Editing a nanobody against a Clostridium phage connector protein

The target was a phage gp6-like head-tail connector protein from Clostridium, possibly a single domain of it: MNNILEDLKLKLNITWEDQDELLNHIINSSKEYLNYIAGRSIDYTMPFNKSILLECCRYDYNNARELFEINFNRELIALQIKNLVTEVNYDIK

The starting nanobody, numbered sequentially rather than by an antibody scheme, was: QVQLVESGGALVQPGGSLRLSCAASGFTVSRYNMRWYRQAPGKEREWVAGMTAFASYTSYEDSVKGRFTISRDDARNTVYLQMNSLKPEDTAVYYCNVYRYGSYWGQGTQVTVSS

Predicted starting complex, target first:
Amino acid sequence: MNNILEDLKLKLNITWEDQDELLNHIINSSKEYLNYIAGRSIDYTMPFNKSILLECCRYDYNNARELFEINFNRELIALQIKNLVTEVNYDIK
Amino acid sequence: QVQLVESGGALVQPGGSLRLSCAASGFTVSRYNMRWYRQAPGKEREWVAGMTAFASYTSYEDSVKGRFTISRDDARNTVYLQMNSLKPEDTAVYYCNVYRYGSYWGQGTQVTVSS
């Protein structure tokens, strides 16, 4: 399934529904950050992109955002380089 | 407001050189990935070169590698495309691009390589 919220809840070992608003906020802010890093709107259904999104969310949820960039530096650089070449037909908002 | 203004396009002979400029306002170029694209008559716009934020990794489309160089001047908030050994196939309108909650483009600058 490509349900980011459900995958994040599994990753965080959360079984309660009353945190869904907080988790969706974290997901949206993490996508904005990673889109900034990538320099484009990226497809979070792709395994690499989804994996780094979920890790970014996990760090934010645990009040450890400052450590995410340190611990995932190589992945963030790879994301930048991978997405530097992009087709014209991207998300325009 | 984000604005990109390309300049430096001209008519040049094959083998010649040009430097294109992309003057940016509304954001700091060193904090964003910056890209050059081009569009020849009757063709789709295609990626030419890019530069990542901060560490300034660069990448080039195969047909321009070794001939084109992307760079930036942070003091002038400007990105450059140095084009050497120009060929007729390089004839196109060249566009600068940045992504900030959506893509922004300049108006383009025409490069024509012809005898």
């Amino acid at each position: 399934m490509n349900n980011i919220l459900e995958d994040l809840k599994l990753k965080l070992n959360i079984t309660w529904e009353d945190q869904d608003e907080l988790l969706n906020h974290i997901i949206n802010s993490s996508k904005e950050y990673l889109n900034y890093i990538a320099g484009r709107s990226i497809d979070y259904t792709m395994p690499f992109n989804k994996s780094i999104l979920l890790e970014c969310c996990r760090y934010d949820y645990n009040n450890a955002r400052e450590l995410f960039e340190i611990n995932f530096n190589r992945e963030l650089i790879a994301l930048q380089i991978k997405n530097l070449v992009t087709e014209v037909n991207y998300d325009i908002k | 407001q984000v604005q990109l203004v390309e300049s430096g396009g001209a008519l040049v002979q094959p083998g010649g050189s040009l430097r294109l400029s992309c003057a940016a306002s509304g954001f700091t170029v060193s904090r964003y990935n910056m890209r050059w694209y081009r569009q020849a008559p009757g063709k789709e716009r295609e990626w030419v070169a890019g530069m990542t934020a901060f560490a300034s990794y660069t990448s080039y489309e195969d047909s321009v590698k070794g001939r084109f160089t992307i760079s930036r001047d942070d003091a002038r908030n400007t990105v450059y495309l140095q084009m050497n050994s120009l060929k007729p196939e390089d004839t196109a309108v060249y566009y600068c691009n940045v992504y900030r909650y959506g893509s922004y483009w300049g108006q383009g600058t025409q490069v024509t390589v012809s005898s």

All the structures and binding effects here came from computation, and none were measured.

The first step was Y99→G in the binder's CDR3. The tyrosine lay against target N35 in a helix and G39, R40 and S41 in the adjoining loop. The predicted call was much weaker binding, so the starting design remained the current lead. The variant could not be placed on the target with confidence. Glycine removes the whole side chain and loosens the backbone, so it probably cost both a broad packing surface and some of the loop's shape.

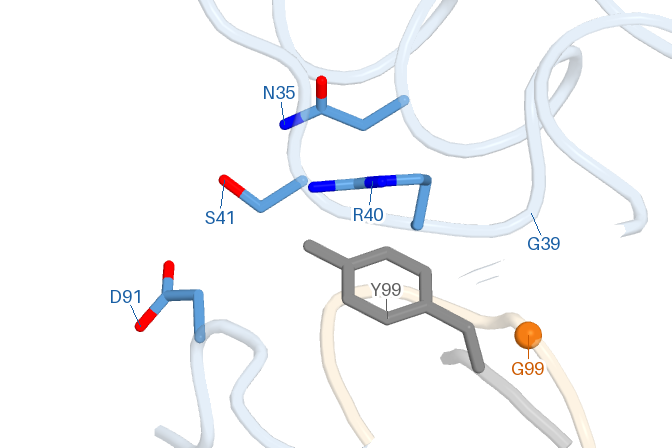
Y99→G, overlaid on the earlier design's pose near target N35, G39, R40, S41 and D91, with the old side chain gray, the new one orange and target residues blue. In every panel, a dashed line is a polar contact in that particular model; a bond that most other predictions lack is treated as absent in the text.

Next came Y32→H + S103→A. Binder Y32 in CDR1 rested on target Y36, while S103 in CDR3 only grazed target Y90, D91 and I92. Applied to the current lead, the pair was predicted to disfavor binding and was dropped. No reliable pose emerged. A smaller, more polar histidine may have been a poorer partner for the target's tyrosine, but the two edits could not be judged separately.

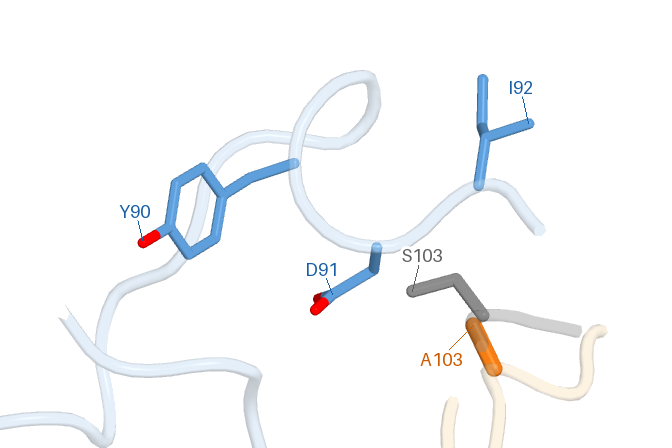
S103→A beside target Y90, D91 and I92.

The following step tried A53→D in CDR2, where the alanine made only glancing contact with target Q80. Put simply, the binder was expected to stick less tightly, and the alanine stayed. There was no dependable model of the complex to inspect. My guess was that the spot was too cramped for a larger, charged side chain, which would have to give up water to fit.

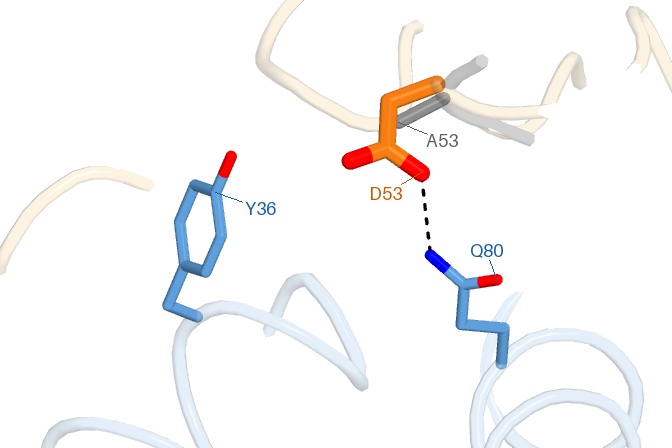
A53→D with target Y36 and Q80.

T58→L + Y101→D combined a CDR2 edit with a CDR3 edit. Binder T58 brushed target L84, and Y101 leaned on target E32. The prediction was a large loss of binding, so neither was kept. The binding pose became uncertain. Replacing a ring with a negative charge beside a glutamate could have turned packing into repulsion, though the leucine may also have contributed.

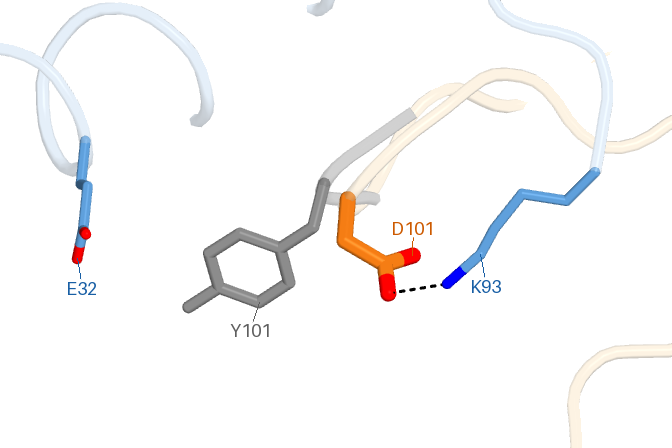
Y101→D with target E32 and K93.

Then came R35→K + Y99→S. Binder R35 in CDR1 hydrogen bonded to the backbone of target A38, G39, N83 and L84 and lay along L84 and T86, while Y99 covered target N35 and G39 to S41. On the current lead, this combination was computed to disfavor binding strongly and was discarded. It gave no trustworthy pose. Lysine keeps the charge but lacks arginine's flat, branched tip for bridging separate stretches of backbone. Losing the Y99 ring could also have been enough, so arginine's importance remained an inference.

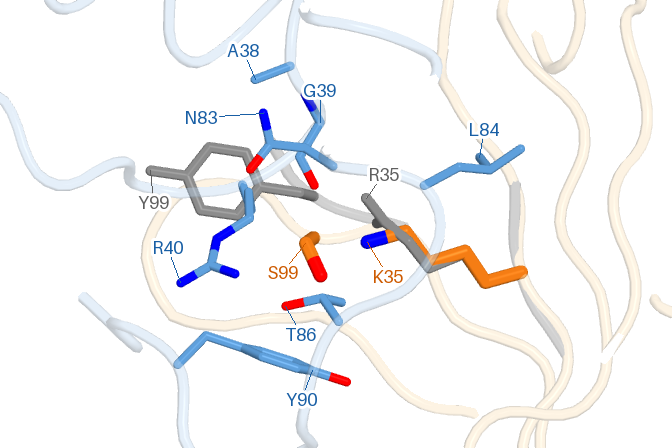
R35→K + Y99→S, overlaid on the earlier design's pose near target A38, G39, R40, N83, L84, T86 and Y90.

G50→L added a side chain at a CDR2 position that just reached target L84. The binder was predicted to hold on far less tightly, and glycine was retained. The model did not settle on a convincing complex. Leucine against leucine sounds attractive, but there may have been no room, either at the interface or among the binder's own side chains.

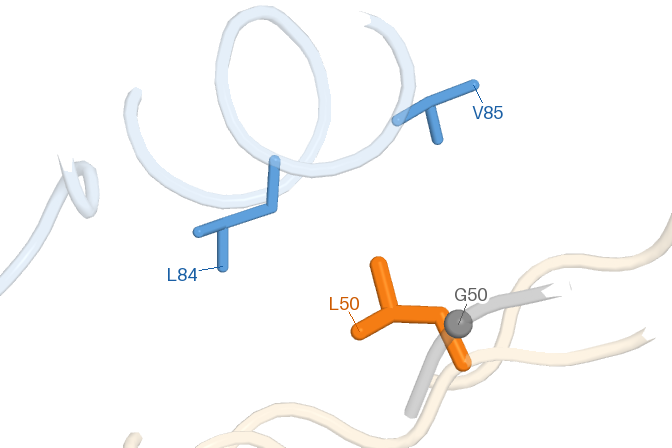
G50→L beside target L84 and V85.

The next step was Y57→P + G102→W. Binder Y57 in CDR2 sat on the helical target residues I77 and I81, and G102 in CDR3 skirted target D91 and K93. The predicted call was sharply reduced binding, and the current lead was unchanged. The variant had no well-defined placement. Proline would have removed a ring from a hydrophobic patch and constrained the backbone, while tryptophan might have crowded CDR3. Either could explain the loss.

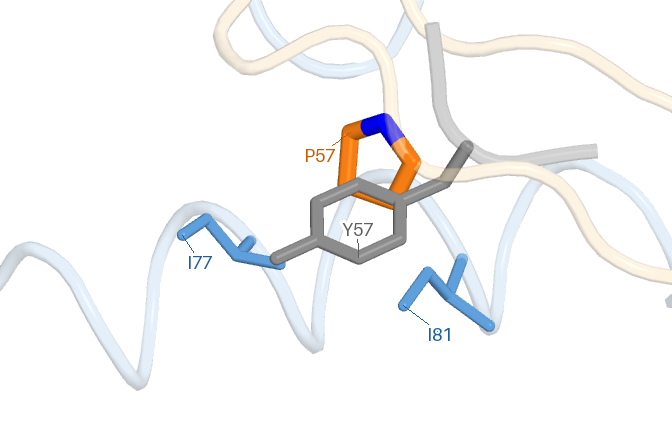
Y57→P beside target I77 and I81.

N33→V changed a CDR1 asparagine that hydrogen bonded to the backbone of target I37 and A38 and touched G39 and L84. Applied to the starting design, it was predicted to favor binding, and the variant became the current lead. The valine packed against target G39 and Q80. Binder R31 lost its backbone hydrogen bond to target Y36 but formed a salt bridge with E69, the backbone of binder A53 bonded to target Q80, and binder F54 reached target I37. A compact nonpolar side chain seemed to let CDR1 and CDR2 settle differently, which apparently outweighed the lost hydrogen bonds.

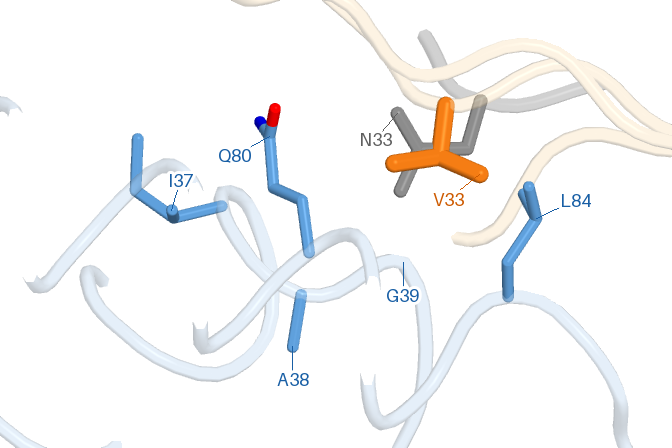
N33→V among target I37, A38, G39, Q80 and L84.

On that background came A53→G + R100→S. Binder A53 had its backbone hydrogen bond to target Q80, and R100 in CDR3 had no consistent contact. In short, the binder was expected to stick much more tightly, and both edits entered the current lead. G53 kept the bond to Q80, and S100 touched target Y36. The backbone of binder R31 now bonded to target Q80 too, and binder Y32 gained target I37. Removing a methyl group may have let the loops sit closer, consistent with the predicted loss from the larger aspartate, but this step could not divide the credit.

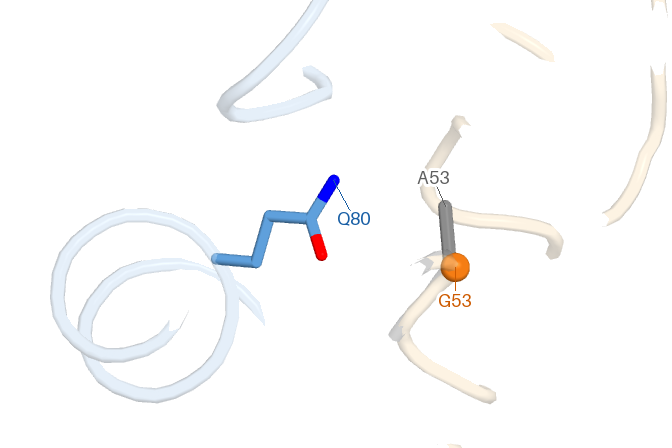
A53→G beside target Q80.

Y32→V + Y99→H swapped out two binder tyrosines. Y32 lay on target Y36 and I37, and Y99 on target N35, G39, R40 and S41. The prediction was reduced binding, so both tyrosines stayed. V32 kept Y36 but lost I37, H99 reached only G39 and R40, and framework W105 of the binder lost contact with target I92. Both replacements covered less of the target, which probably accounted for the decline.

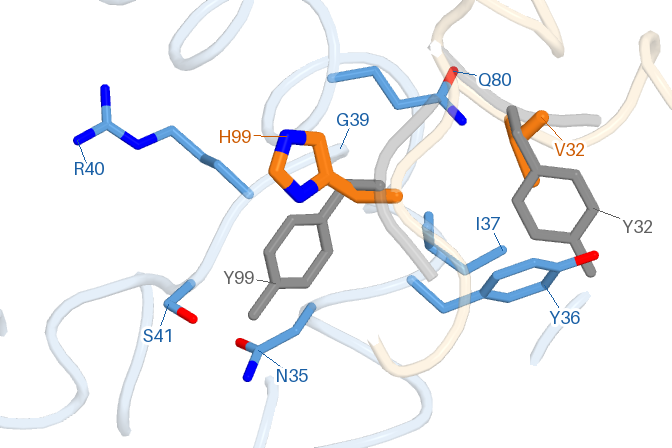
Y32→V + Y99→H with target N35, Y36, I37, G39, R40, S41 and Q80.

F54→Q came next, in CDR2. The phenylalanine nestled among target I37, E69, L76, I77 and Q80, all in helices, and its backbone hydrogen bonded to Q80. In the current lead, the edit was computed to disfavor binding heavily and was not carried forward. Glutamine made no lasting contact. The backbone bonds from binder R31 and G53 to target Q80 also vanished, as did binder Y32's contact with target I37, while binder V33 and R35 picked up target A38. The ring appeared to be a hydrophobic anchor that held the neighboring contacts in place.

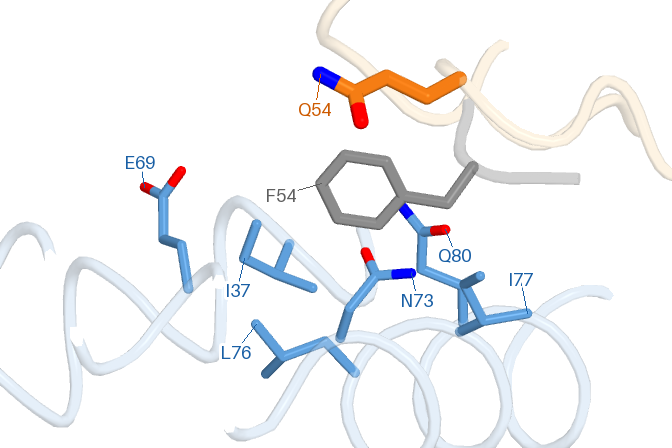
F54→Q among target I37, E69, N73, L76, I77 and Q80.

F54→S put a serine in place of that same ring between target I37, L76 and I77. The binder was predicted to stick far less tightly, so F54 remained. This time no credible pose was found. With both a long and a short polar replacement faring badly, the site most likely needed nonpolar bulk.

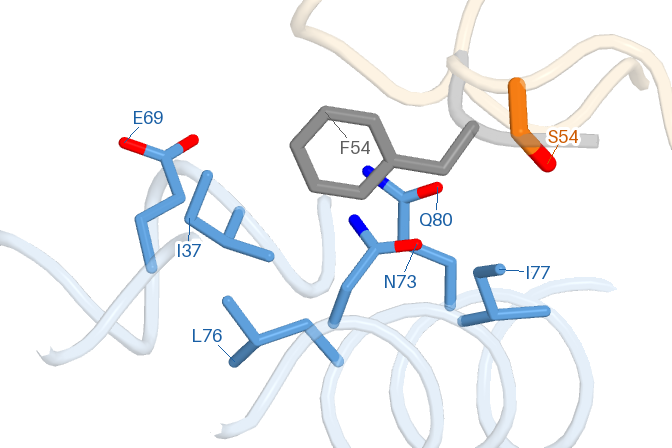
F54→S, overlaid on the earlier design's pose among target I37, E69, N73, L76, I77 and Q80.

S100→R + S103→R restored the original arginine at one CDR3 position and added another. Binder S100 touched target Y36, and S103 hydrogen bonded to the backbone of target D91. The predicted call was enhanced binding, and this became the current lead. R100 packed on target Y36, as binder Y99 now did too, but R103 had no persistent contact. The contacts explained this only partly. Extra positive charge may have suited the nearby acidic target residues, although neither arginine formed a salt bridge. The result also suggested that serine at 100 had not been essential to the earlier gain.

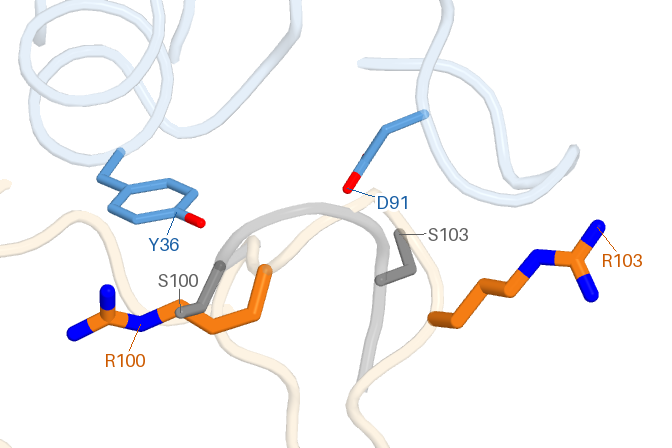
S100→R + S103→R with target Y36 and D91.

S56→G + S59→A trimmed two CDR2 serines. Binder S56 had no regular partner on the target, and S59 touched target L84. Applied to the current lead, the pair was predicted to be roughly binding-neutral and was not adopted. G56 remained out of contact and A59 still met L84, so neither hydroxyl seemed to be doing much.

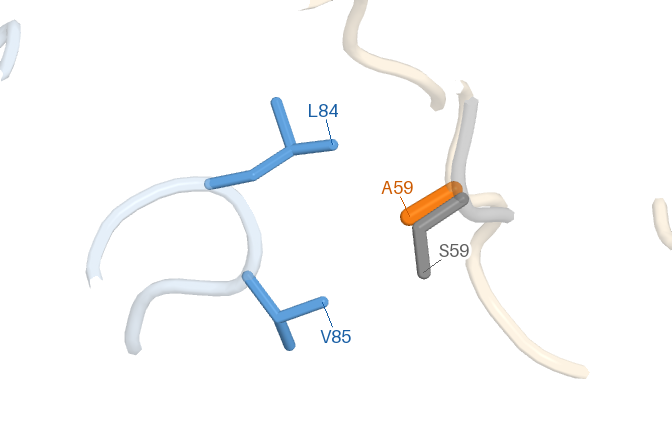
S59→A beside target L84 and V85.

R31→Y + Y99→S followed. Binder R31 in CDR1 had the salt bridge to target E69 and a backbone bond to Q80, while Y99 spread over target N35, Y36, G39, R40, S41 and D91. Put simply, the binder was expected to grip much less tightly, and both edits were rejected. Y31 kept the backbone bond but could not form the salt bridge. S99 retained only target G39 and added a hydrogen bond to N83. The rest of the binder shifted, with V33 and R35 losing target G39 and F54 losing target E69, against new links to target N83 and L84. These apparently could not make up for losing the ion pair and the ring together.

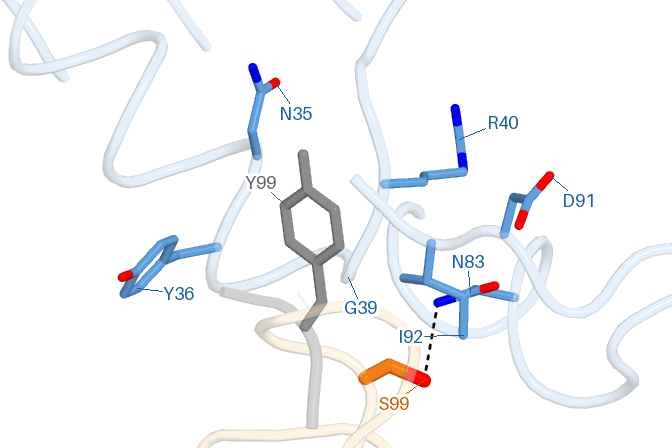
Y99→S with target N35, Y36, G39, R40, N83, D91 and I92.

Y32→F removed the hydroxyl from the CDR1 ring lying on target Y36 and I37. The prediction was essentially no change in binding, so the current lead kept its tyrosine. F32 held the same contacts, while binder Y57 gained target L84 and framework R45 lost target V88. The ring, rather than its hydroxyl, seemed to be what counted.

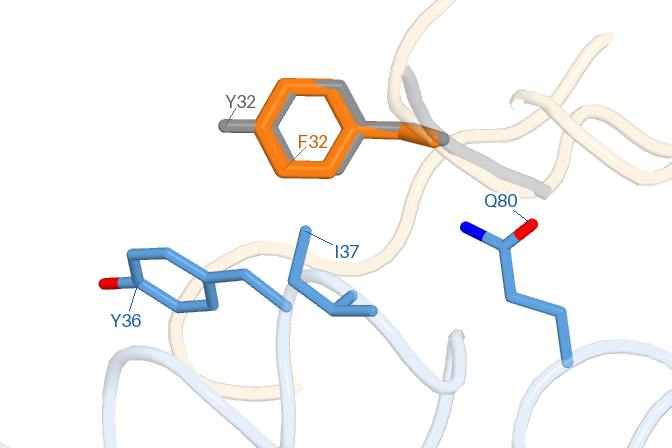
Y32→F with target Y36, I37 and Q80.

The best design overall carried N33→V + A53→G + S103→R, with position 100 back to arginine. It had a confidently modelled interface and was predicted to bind far better than the start: QVQLVESGGALVQPGGSLRLSCAASGFTVSRYVMRWYRQAPGKEREWVAGMTGFASYTSYEDSVKGRFTISRDDARNTVYLQMNSLKPEDTAVYYCNVYRYGRYWGQGTQVTVSS

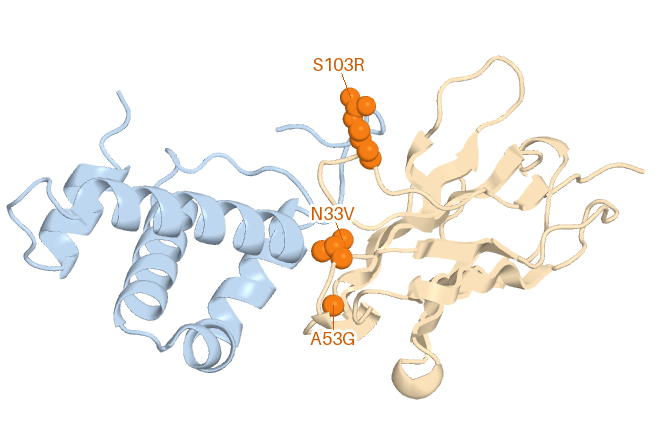
The final complex, with the target pale blue, the binder pale orange and the side chains that differ from the start as orange spheres.

For this target, the predictions favored large rings on two patches: binder F54 among target I37, L76 and I77, and binder Y99 across target N35, Y36 and the G39 to S41 loop. Between them, they favored a compact nonpolar valine at binder 33 and glycine at 53, with the backbones of 31, 53 and 54 hydrogen bonding to target Q80. Tyrosine or phenylalanine served equally at binder 32, against target Y36 and I37.

The favored design also had binder R31 paired with target E69, R35 bonding to the target backbone at G39, N83 and L84, Y57 on target I81, Y101 by target E32, R100 on target Y36 and a second CDR3 arginine at 103. Those positions were only edited in pairs, so their individual worth was less certain. The binder's framework Y37, R45 and W47 covered target V85 and V88 and were never edited.

The predictions argued against polar replacements at binder 54, shrinking 99, bulk at 50 and aspartate at 53, and more tentatively against proline at 57, tryptophan at 102 or an acid facing target E32. Binder 56 and 59 appeared to tolerate smaller residues.